Minibinder variants against an Actinomycetes tetratricopeptide repeat protein

The target was a tetratricopeptide repeat-containing protein from Actinomycetes, possibly a single domain of it.

Target sequence: MLTPEFKSGTSSDEGRTLLPSLAAQLTGDPDTARDGFERVFKARKGTHSGDVADVLLGNLLIQSGDPAAALEPLSYTRGRCDGTFAGYAAHLEWHVLIGQDEKERASKVLQ

Starting binder sequence: MKSASEVVDELIELLEKNKEKEEPPEEIVRLLAYLAYYILKGVIVSKEKVDKFIEAIEKFKGADKLYDIFLDFLASKDNIEEVYEKYQ

In silico complex, binder last:
């Protein structure tokens, strides 16, 4: 998103904290990336950076072949009222549920 | 279209050339959007290149602002392909 709100901010500490996990993901080390995202989420639960970590964790779990494990973090982020990541989390959660043939649950996630 | 490896190579070069700038140049921001797209698609880049990228961004004076921009790309509620198109 290229609006002025796009420039608002996560702190530099948040970026420095997540970069090693993103680097691990980018180099094909999903276990290290997963551990890192989980650590940031737990440390920053309920904040913007915790939500970023939670969505990134969900995406990573889907990519690395453990989509069932993504449901909990994605459901948590989808349920937060702040809205920025809820739609993306819902999309990812829907994708997982469709893959599990959970059509009724998938439909409710997009509401 | 640039490969993920080419994006990382260009990011390293530009970060080193601009390491004293407090505001990330627009081209670095564009390349970071491409990189965020590739990360979310599960594309892999060699550890050697990624390590050089991490080193370059850690030495970049504008790193804090760049981290904010990068995280917003990675967690955007918009379709990541729309973000990519805005930065082409």
């Amino acid at each position: 998103m290229l609006t002025p709100e796009f420039k608002s901010g996560t702190s530099s500490d948040e970026g420095r904290t997540l970069l090693p996990s993103l680097a691990a993901q980018l180099t094909g080390d999903p276990d290290t990336a997963r551990d890192g995202f989980e650590r940031v989420f737990k440390a920053r639960k309920g904040t913007h950076s915790g939500d970023v970590a939670d969505v990134l964790l969900g995406n990573l779990l889907i990519q690395s072949g453990d989509p069932a494990a993504a449901l909990e973090p994605l459901s948590y982020t989808r349920g937060r009222c702040d809205g920025t990541f809820a739609g993306y989390a819902a999309h990812l959660e829907w994708h997982v549920l469709i893959g599990q043939d959970e059509k009724e649950r998938a439909s409710k996630v997009l509401q | 279209m640039k490969s993920a490896s080419e994006v990382v190579d260009e990011l390293i070069e530009l970060l080193e050339k601009n390491k004293e700038k407090e505001e990330p140049p627009e081209e670095i921001v564009r390349l970071l959007a491409y990189l965020a797209y590739y990360i979310l698609k599960g594309v892999i880049v060699s550890k050697e290149k990624v390590d050089k990228f991490i080193e370059a961004i850690e030495k970049f004076k504008g790193a804090d602002k760049l981290y904010d921009i990068f995280l917003d790309f990675l967690a955007s509620k918009d379709n990541i392909e729309e973000v990519y198109e805005k930065y082409q």

Nothing here was measured; all structures and effects on binding are predictions.

Given the swaps D64S and Y87F, the binder was predicted to bind the target no differently. On binder helix 4, D64 had rested against target S12 and formed a salt bridge with R16. Serine kept neither contact, so the bridge appeared dispensable. Binder position 87, on helix 5, made no lasting contact with either side chain. The starting design remained the parent sequence.

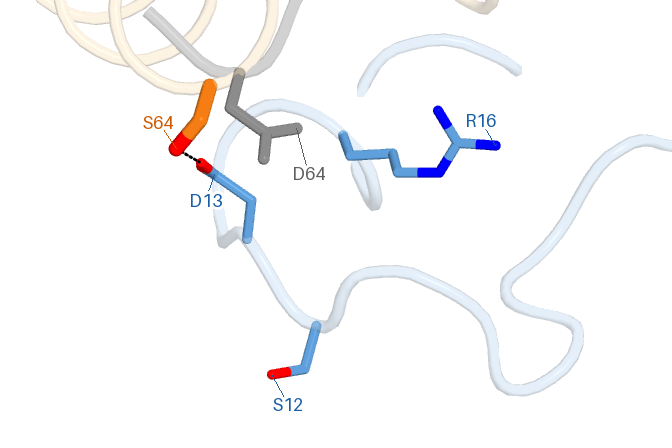
D64S beside target S12, D13 and R16, with the old side chain gray, the new one orange and target residues blue. Throughout, dashed lines are the polar contacts of just the one model drawn; only those that persist from model to model count as bonds in the text.

Our model estimated that L40M with K86T left binding about unchanged. Methionine at binder position 40, on helix 2, kept the backbone hydrogen bond to target Q63 and added contact with N59, while position 86 stayed out of the interface. The binder shifted, bringing its K77 against target Y88. Neither swap was kept.

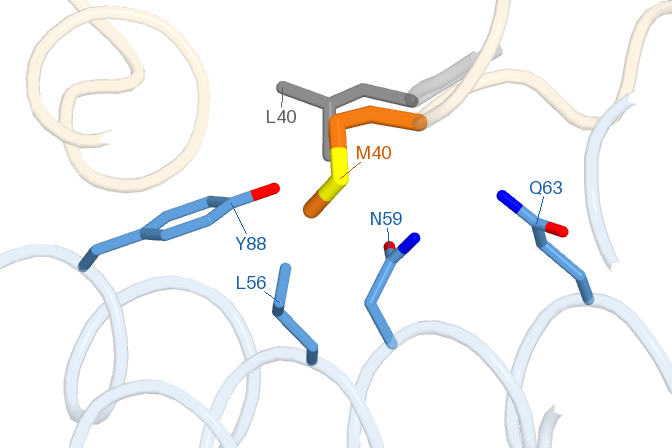
L40M with target L56, N59, Q63 and Y88.

For D64Q, predicted binding stayed close to that of the parent sequence. The neutral glutamine gave up the salt bridge to target R16 and hydrogen-bonded to the backbone of S12. This again suggested that the binder did not need a charge here. The swap was dropped.

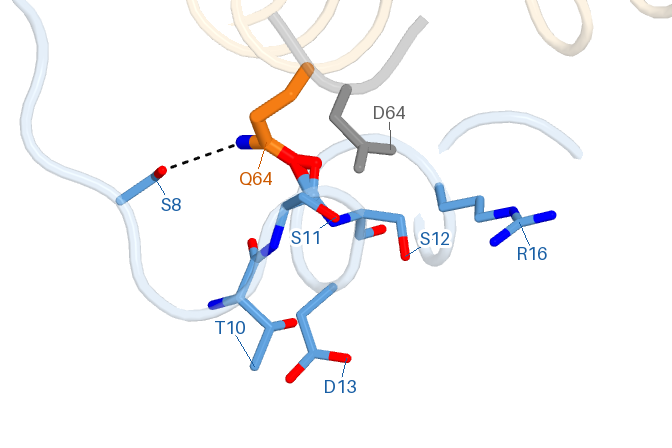
D64Q with target S11, S12, D13 and R16.

Computed binding after L71K was on par with the parent sequence. The leucine, on binder helix 4, had touched target E14, G15, L18 and V52. Lysine retained L18 and V52, probably because its hydrocarbon stem can stand in for part of a leucine. The parent sequence stayed as it was.

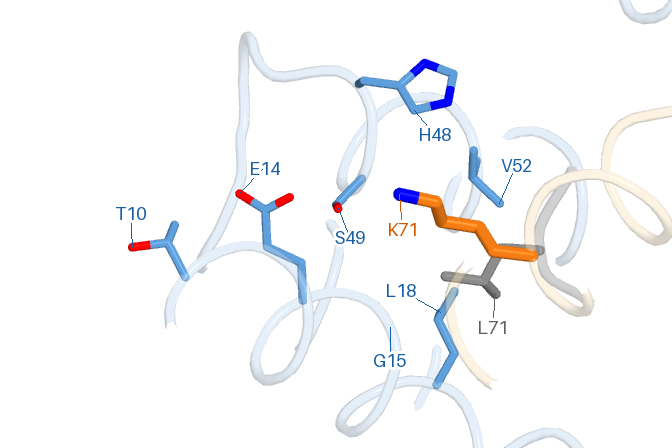
L71K with target E14, G15, L18 and V52.

With Y67F and A75M, both on helix 4, the binder was expected to bind about as before. Without the hydroxyl, the ring at 67 still lay on target G15 and L19 but lost R16. Methionine at 75 added target V55 and L56 to alanine's contacts with V52 and F85. Losses elsewhere, including binder L71 against target L18, may have offset this. The variant was not kept.

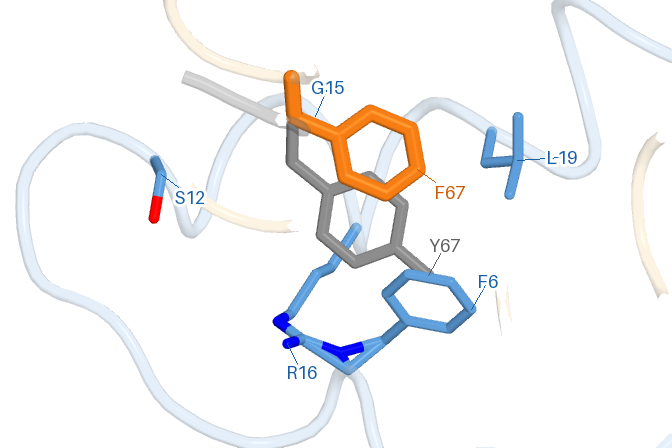
Y67F with target S12, G15, R16 and L19.

The model estimated little change in binding from I44Y with V83L. In the loop after binder helix 2, I44 had covered target L26, T27 and G28, whereas tyrosine touched only G28. Close packing from this loop position therefore seemed unnecessary. Binder position 83 had no steady contact before or after, and both swaps were set aside.

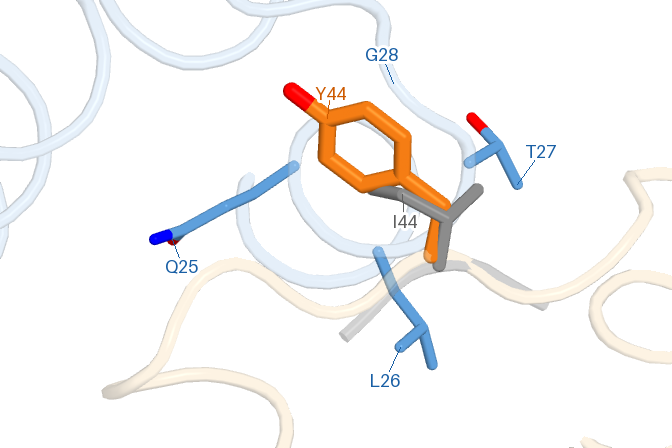
I44Y with target Q25, L26, T27 and G28.

For I39N with D68N, predicted binding deteriorated sharply relative to the parent sequence. I39, on binder helix 2, had packed against target Q25 and L26. Asparagine lost both and made a backbone hydrogen bond to Q63 as the binder shifted, and binder I44 and V45 no longer packed against target L26. At binder position 68, a faint contact with target S11 and S12 disappeared. Placing a polar group in the greasy patch around L26 was the likelier cause, although the swaps were not separated. Both were discarded.

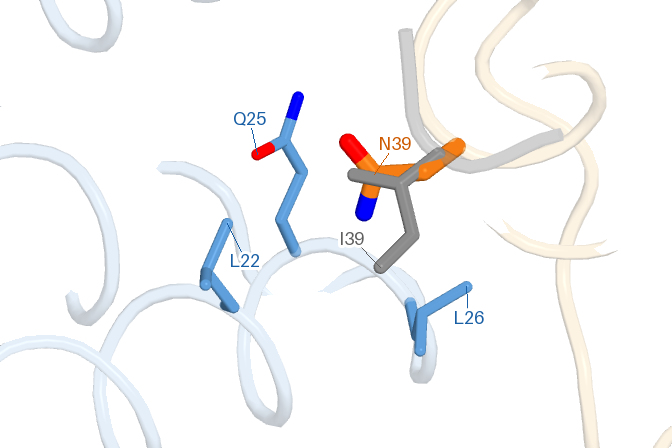
I39N with target L22, Q25 and L26.

Modelled binding after V50I and D64G roughly matched the parent sequence. On binder helix 3, isoleucine met the same target residues as valine, A23, L26 and T27, so its extra carbon reached nothing new. Glycine at 64 lost the bridge to target R16 and only grazed S12. The variant was not carried forward.

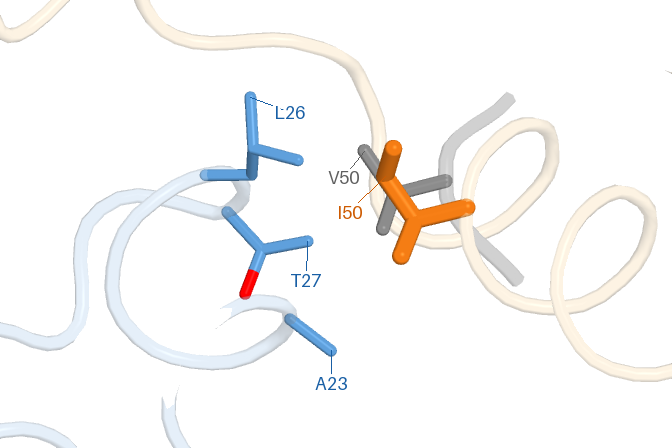
V50I with target A23, L26 and T27.

Given L40K and D68E, the binder was predicted to bind better. K40 kept the backbone hydrogen bond to target Q63 and reached Y88, plausibly because a long, flexible side chain can lie along an aromatic ring. E68 only brushed target T10, S11 and S12. Elsewhere, binder Y67 gained target S12 and binder K77 gained target Y88. The credit could not be divided between the swaps, and this variant became the parent sequence.

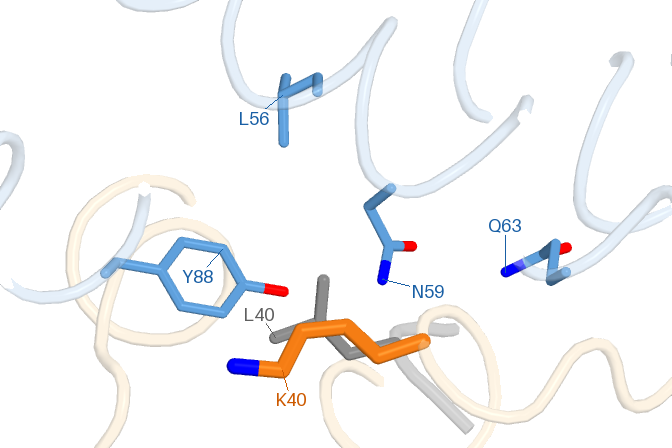
L40K with target L56, N59, Q63 and Y88.

Our model estimated that D72F with A75T boosted binding. On binder helix 4, D72 had made no steady contact, while phenylalanine packed against target F6, as binder I69 now did too. Threonine at 75 kept alanine's contact with target F85 and offered it a somewhat larger surface. Binder E68 also gained a backbone hydrogen bond to target T10. Both swaps entered the parent sequence.

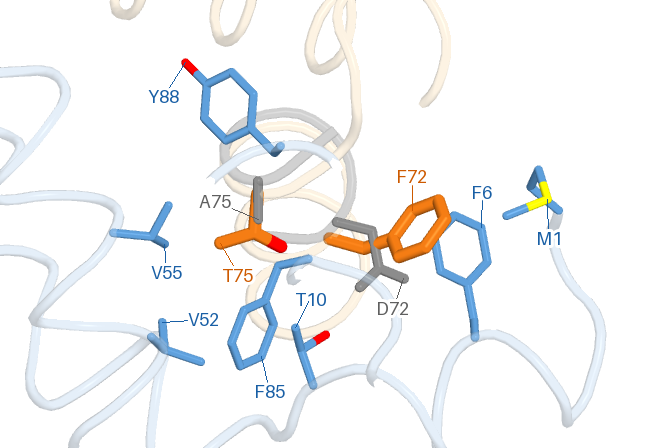
A75T and D72F with target F6, T10, V52, V55 and F85.

For V45A, predicted binding held about steady. This binder loop residue shared a backbone-to-backbone hydrogen bond with target L26 and packed against it. Alanine preserved both interactions, which suggested that the placement of the main chain mattered more than side-chain size. The parent sequence kept valine.

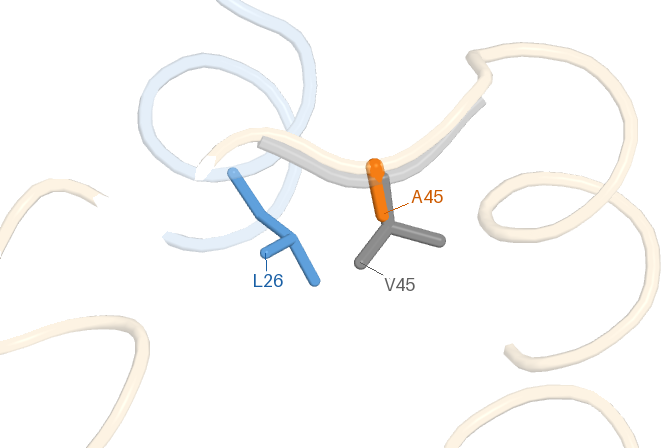
V45A with target L26.

Computed binding after I54V and E68D was level with the parent sequence. The smaller valine on binder helix 3 still reached target L19. Aspartate at 68 traded the backbone hydrogen bond to target T10 for a hydrogen bond to S11 and lost its packing on S12. This polar target loop seemed to accept either acid, and neither swap was retained.

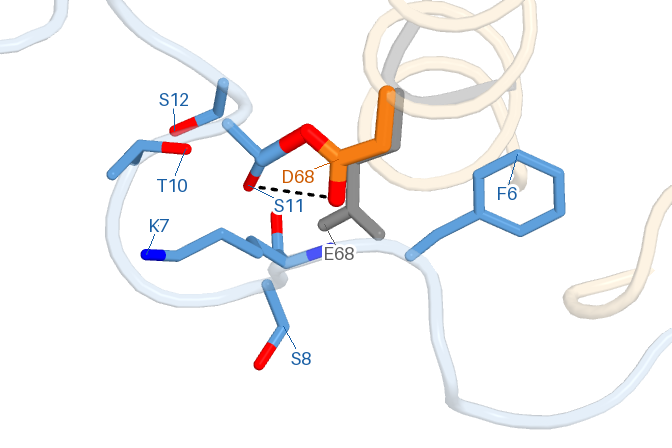
E68D with target T10, S11 and S12.

With L35K and L74I, the binder was expected to bind far worse. L35, on binder helix 2, had packed against target L26, which lysine hardly reached. On helix 4, isoleucine at 74 left target L22 for L56. The binder's backbone hydrogen bonds from K40 to target N59 and from E68 to target T10 were also lost. A charge beside a hydrophobic patch and a poorer fit from the branched isoleucine could each have contributed. The pair was discarded.

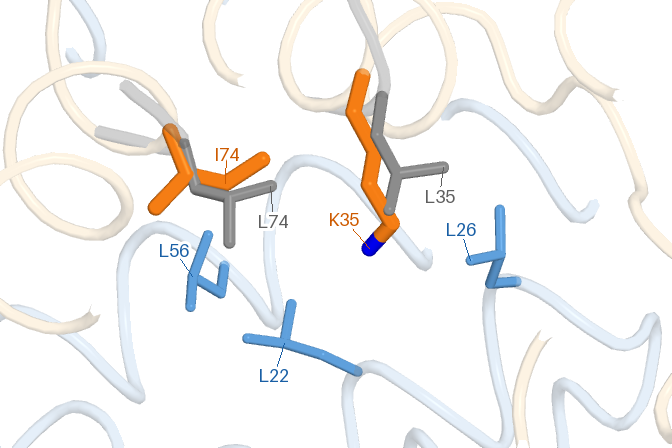
L74I and L35K with target L22, L26 and L56.

The model estimated that L71W diminished binding. Leucine in this parent sequence touched target T10, E14, L18 and V52. Tryptophan instead lay against G15, L18, L19, L22 and L56 and hydrogen-bonded to the G15 backbone. However, binder I39 lost target Q25, and the backbone hydrogen bonds from binder K40 to target N59 and binder E68 to target T10 disappeared. Since flexible lysine had been tolerated here, the rigid, bulky ring probably disturbed the surrounding fit. Leucine stayed.

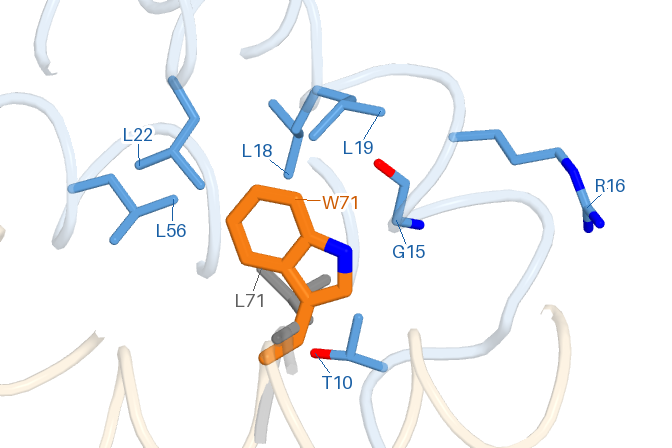
L71W with target G15, L18, L19, L22 and L56.

For K40T with K77Y, predicted binding fell below that of the parent sequence. Threonine kept the backbone hydrogen bond to target Q63 but lost the one to N59 and the packing on Y88. Tyrosine at 77, on binder helix 5, kept target Y88 and added H91. The lost contacts pointed toward the short side chain at 40, though the tyrosine could not be ruled out. Both lysines stayed.

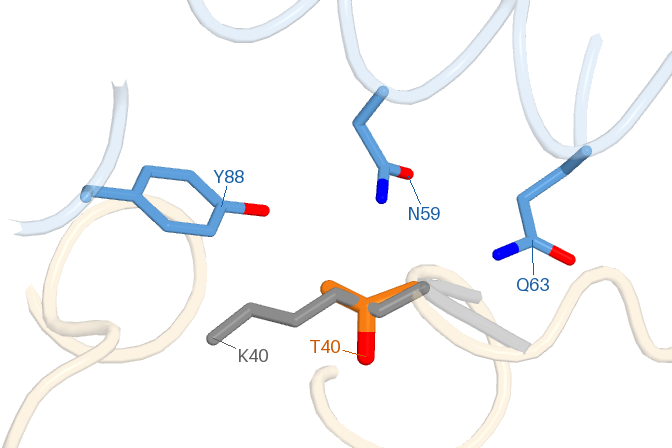
K40T with target N59, Q63 and Y88.

Modelled binding after D64N and E68D was comparable to the parent sequence. N64 still touched target S12 without the salt bridge to R16, and D68 lost the backbone hydrogen bond to target T10 and only skimmed S11 and S12. These polar contacts appeared to contribute little. The variant was dropped.

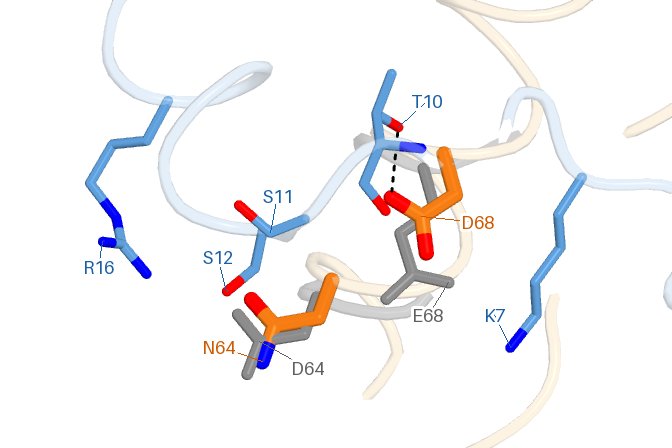
E68D and D64N with target T10, S11, S12 and R16.

Given P24V and D64E, the binder was predicted to bind much as before. Position 24 lay in a binder loop with no steady target contact. E64 kept the bridge to target R16 and added a hydrogen bond to S12, so strengthening the polar contacts here seemed to matter as little as removing them. The parent sequence was unchanged.

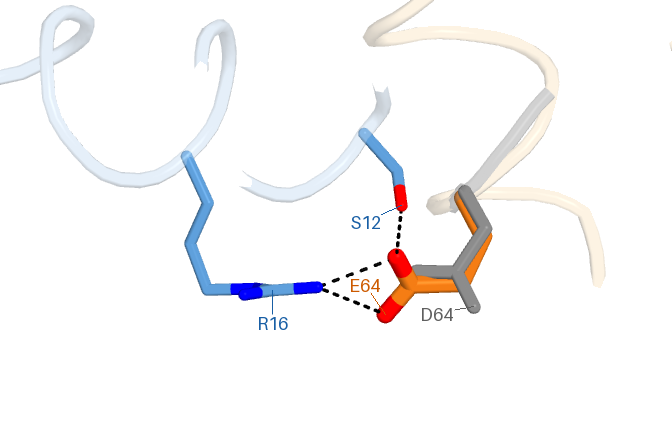
D64E with target S12 and R16.

Our model estimated that F72D, which restored the starting residue, improved binding. Aspartate only grazed target T10. The packing of binder positions 69 and 72 on target F6 was lost, as was that of binder L71 on target L18 and V52, so the contacts did not explain the gain. The variant became the parent sequence. It differed from the L40K and D68E variant only by A75T, which tied the earlier improvement to the threonine, now lying against target V55, L56 and F85.

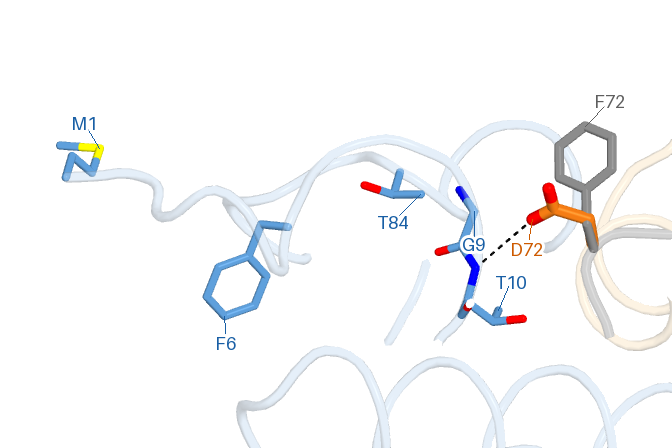
F72D with target F6, G9 and T10.

This last variant was the best overall. It carried L40K, D68E and A75T, had a confidently modelled interface, and was predicted to bind far better than the starting design.

Final binder sequence: MKSASEVVDELIELLEKNKEKEEPPEEIVRLLAYLAYYIKKGVIVSKEKVDKFIEAIEKFKGADKLYEIFLDFLTSKDNIEEVYEKYQ

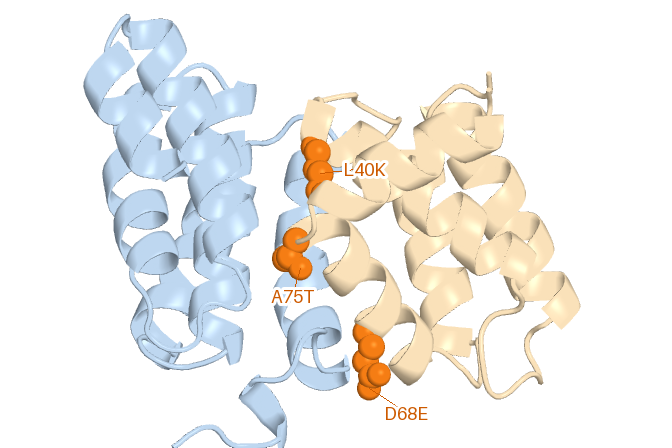
The final complex, with the target pale blue, the binder pale orange and side chains that differ from the start as orange spheres.

The predictions favored hydrophobic cover over the target helix running from L19 to T27. Binder L35, I39 and V50 surrounded target L26, the main chain at binder position 45 hydrogen-bonded to it, and binder I54, Y67 and L74 covered target L19 and L22. Modest size changes were tolerated at 45, 50 and 54, and either phenylalanine or tyrosine served at 67. The predictions also favored threonine at binder position 75, against target V55, L56 and F85, and lysine at 40, near target N59, Q63 and Y88, although that lysine arrived together with E68. Binder position 64 accepted every polar or small residue tried, and 68 accepted either acid.

The predictions argued against tryptophan at binder position 71 and preferred aspartate to phenylalanine at 72, despite the extra contacts those rings made. On the evidence of paired swaps, they also discouraged shortening K40 and, most strongly, placing polar or charged side chains at binder positions 35 and 39, beside target L26.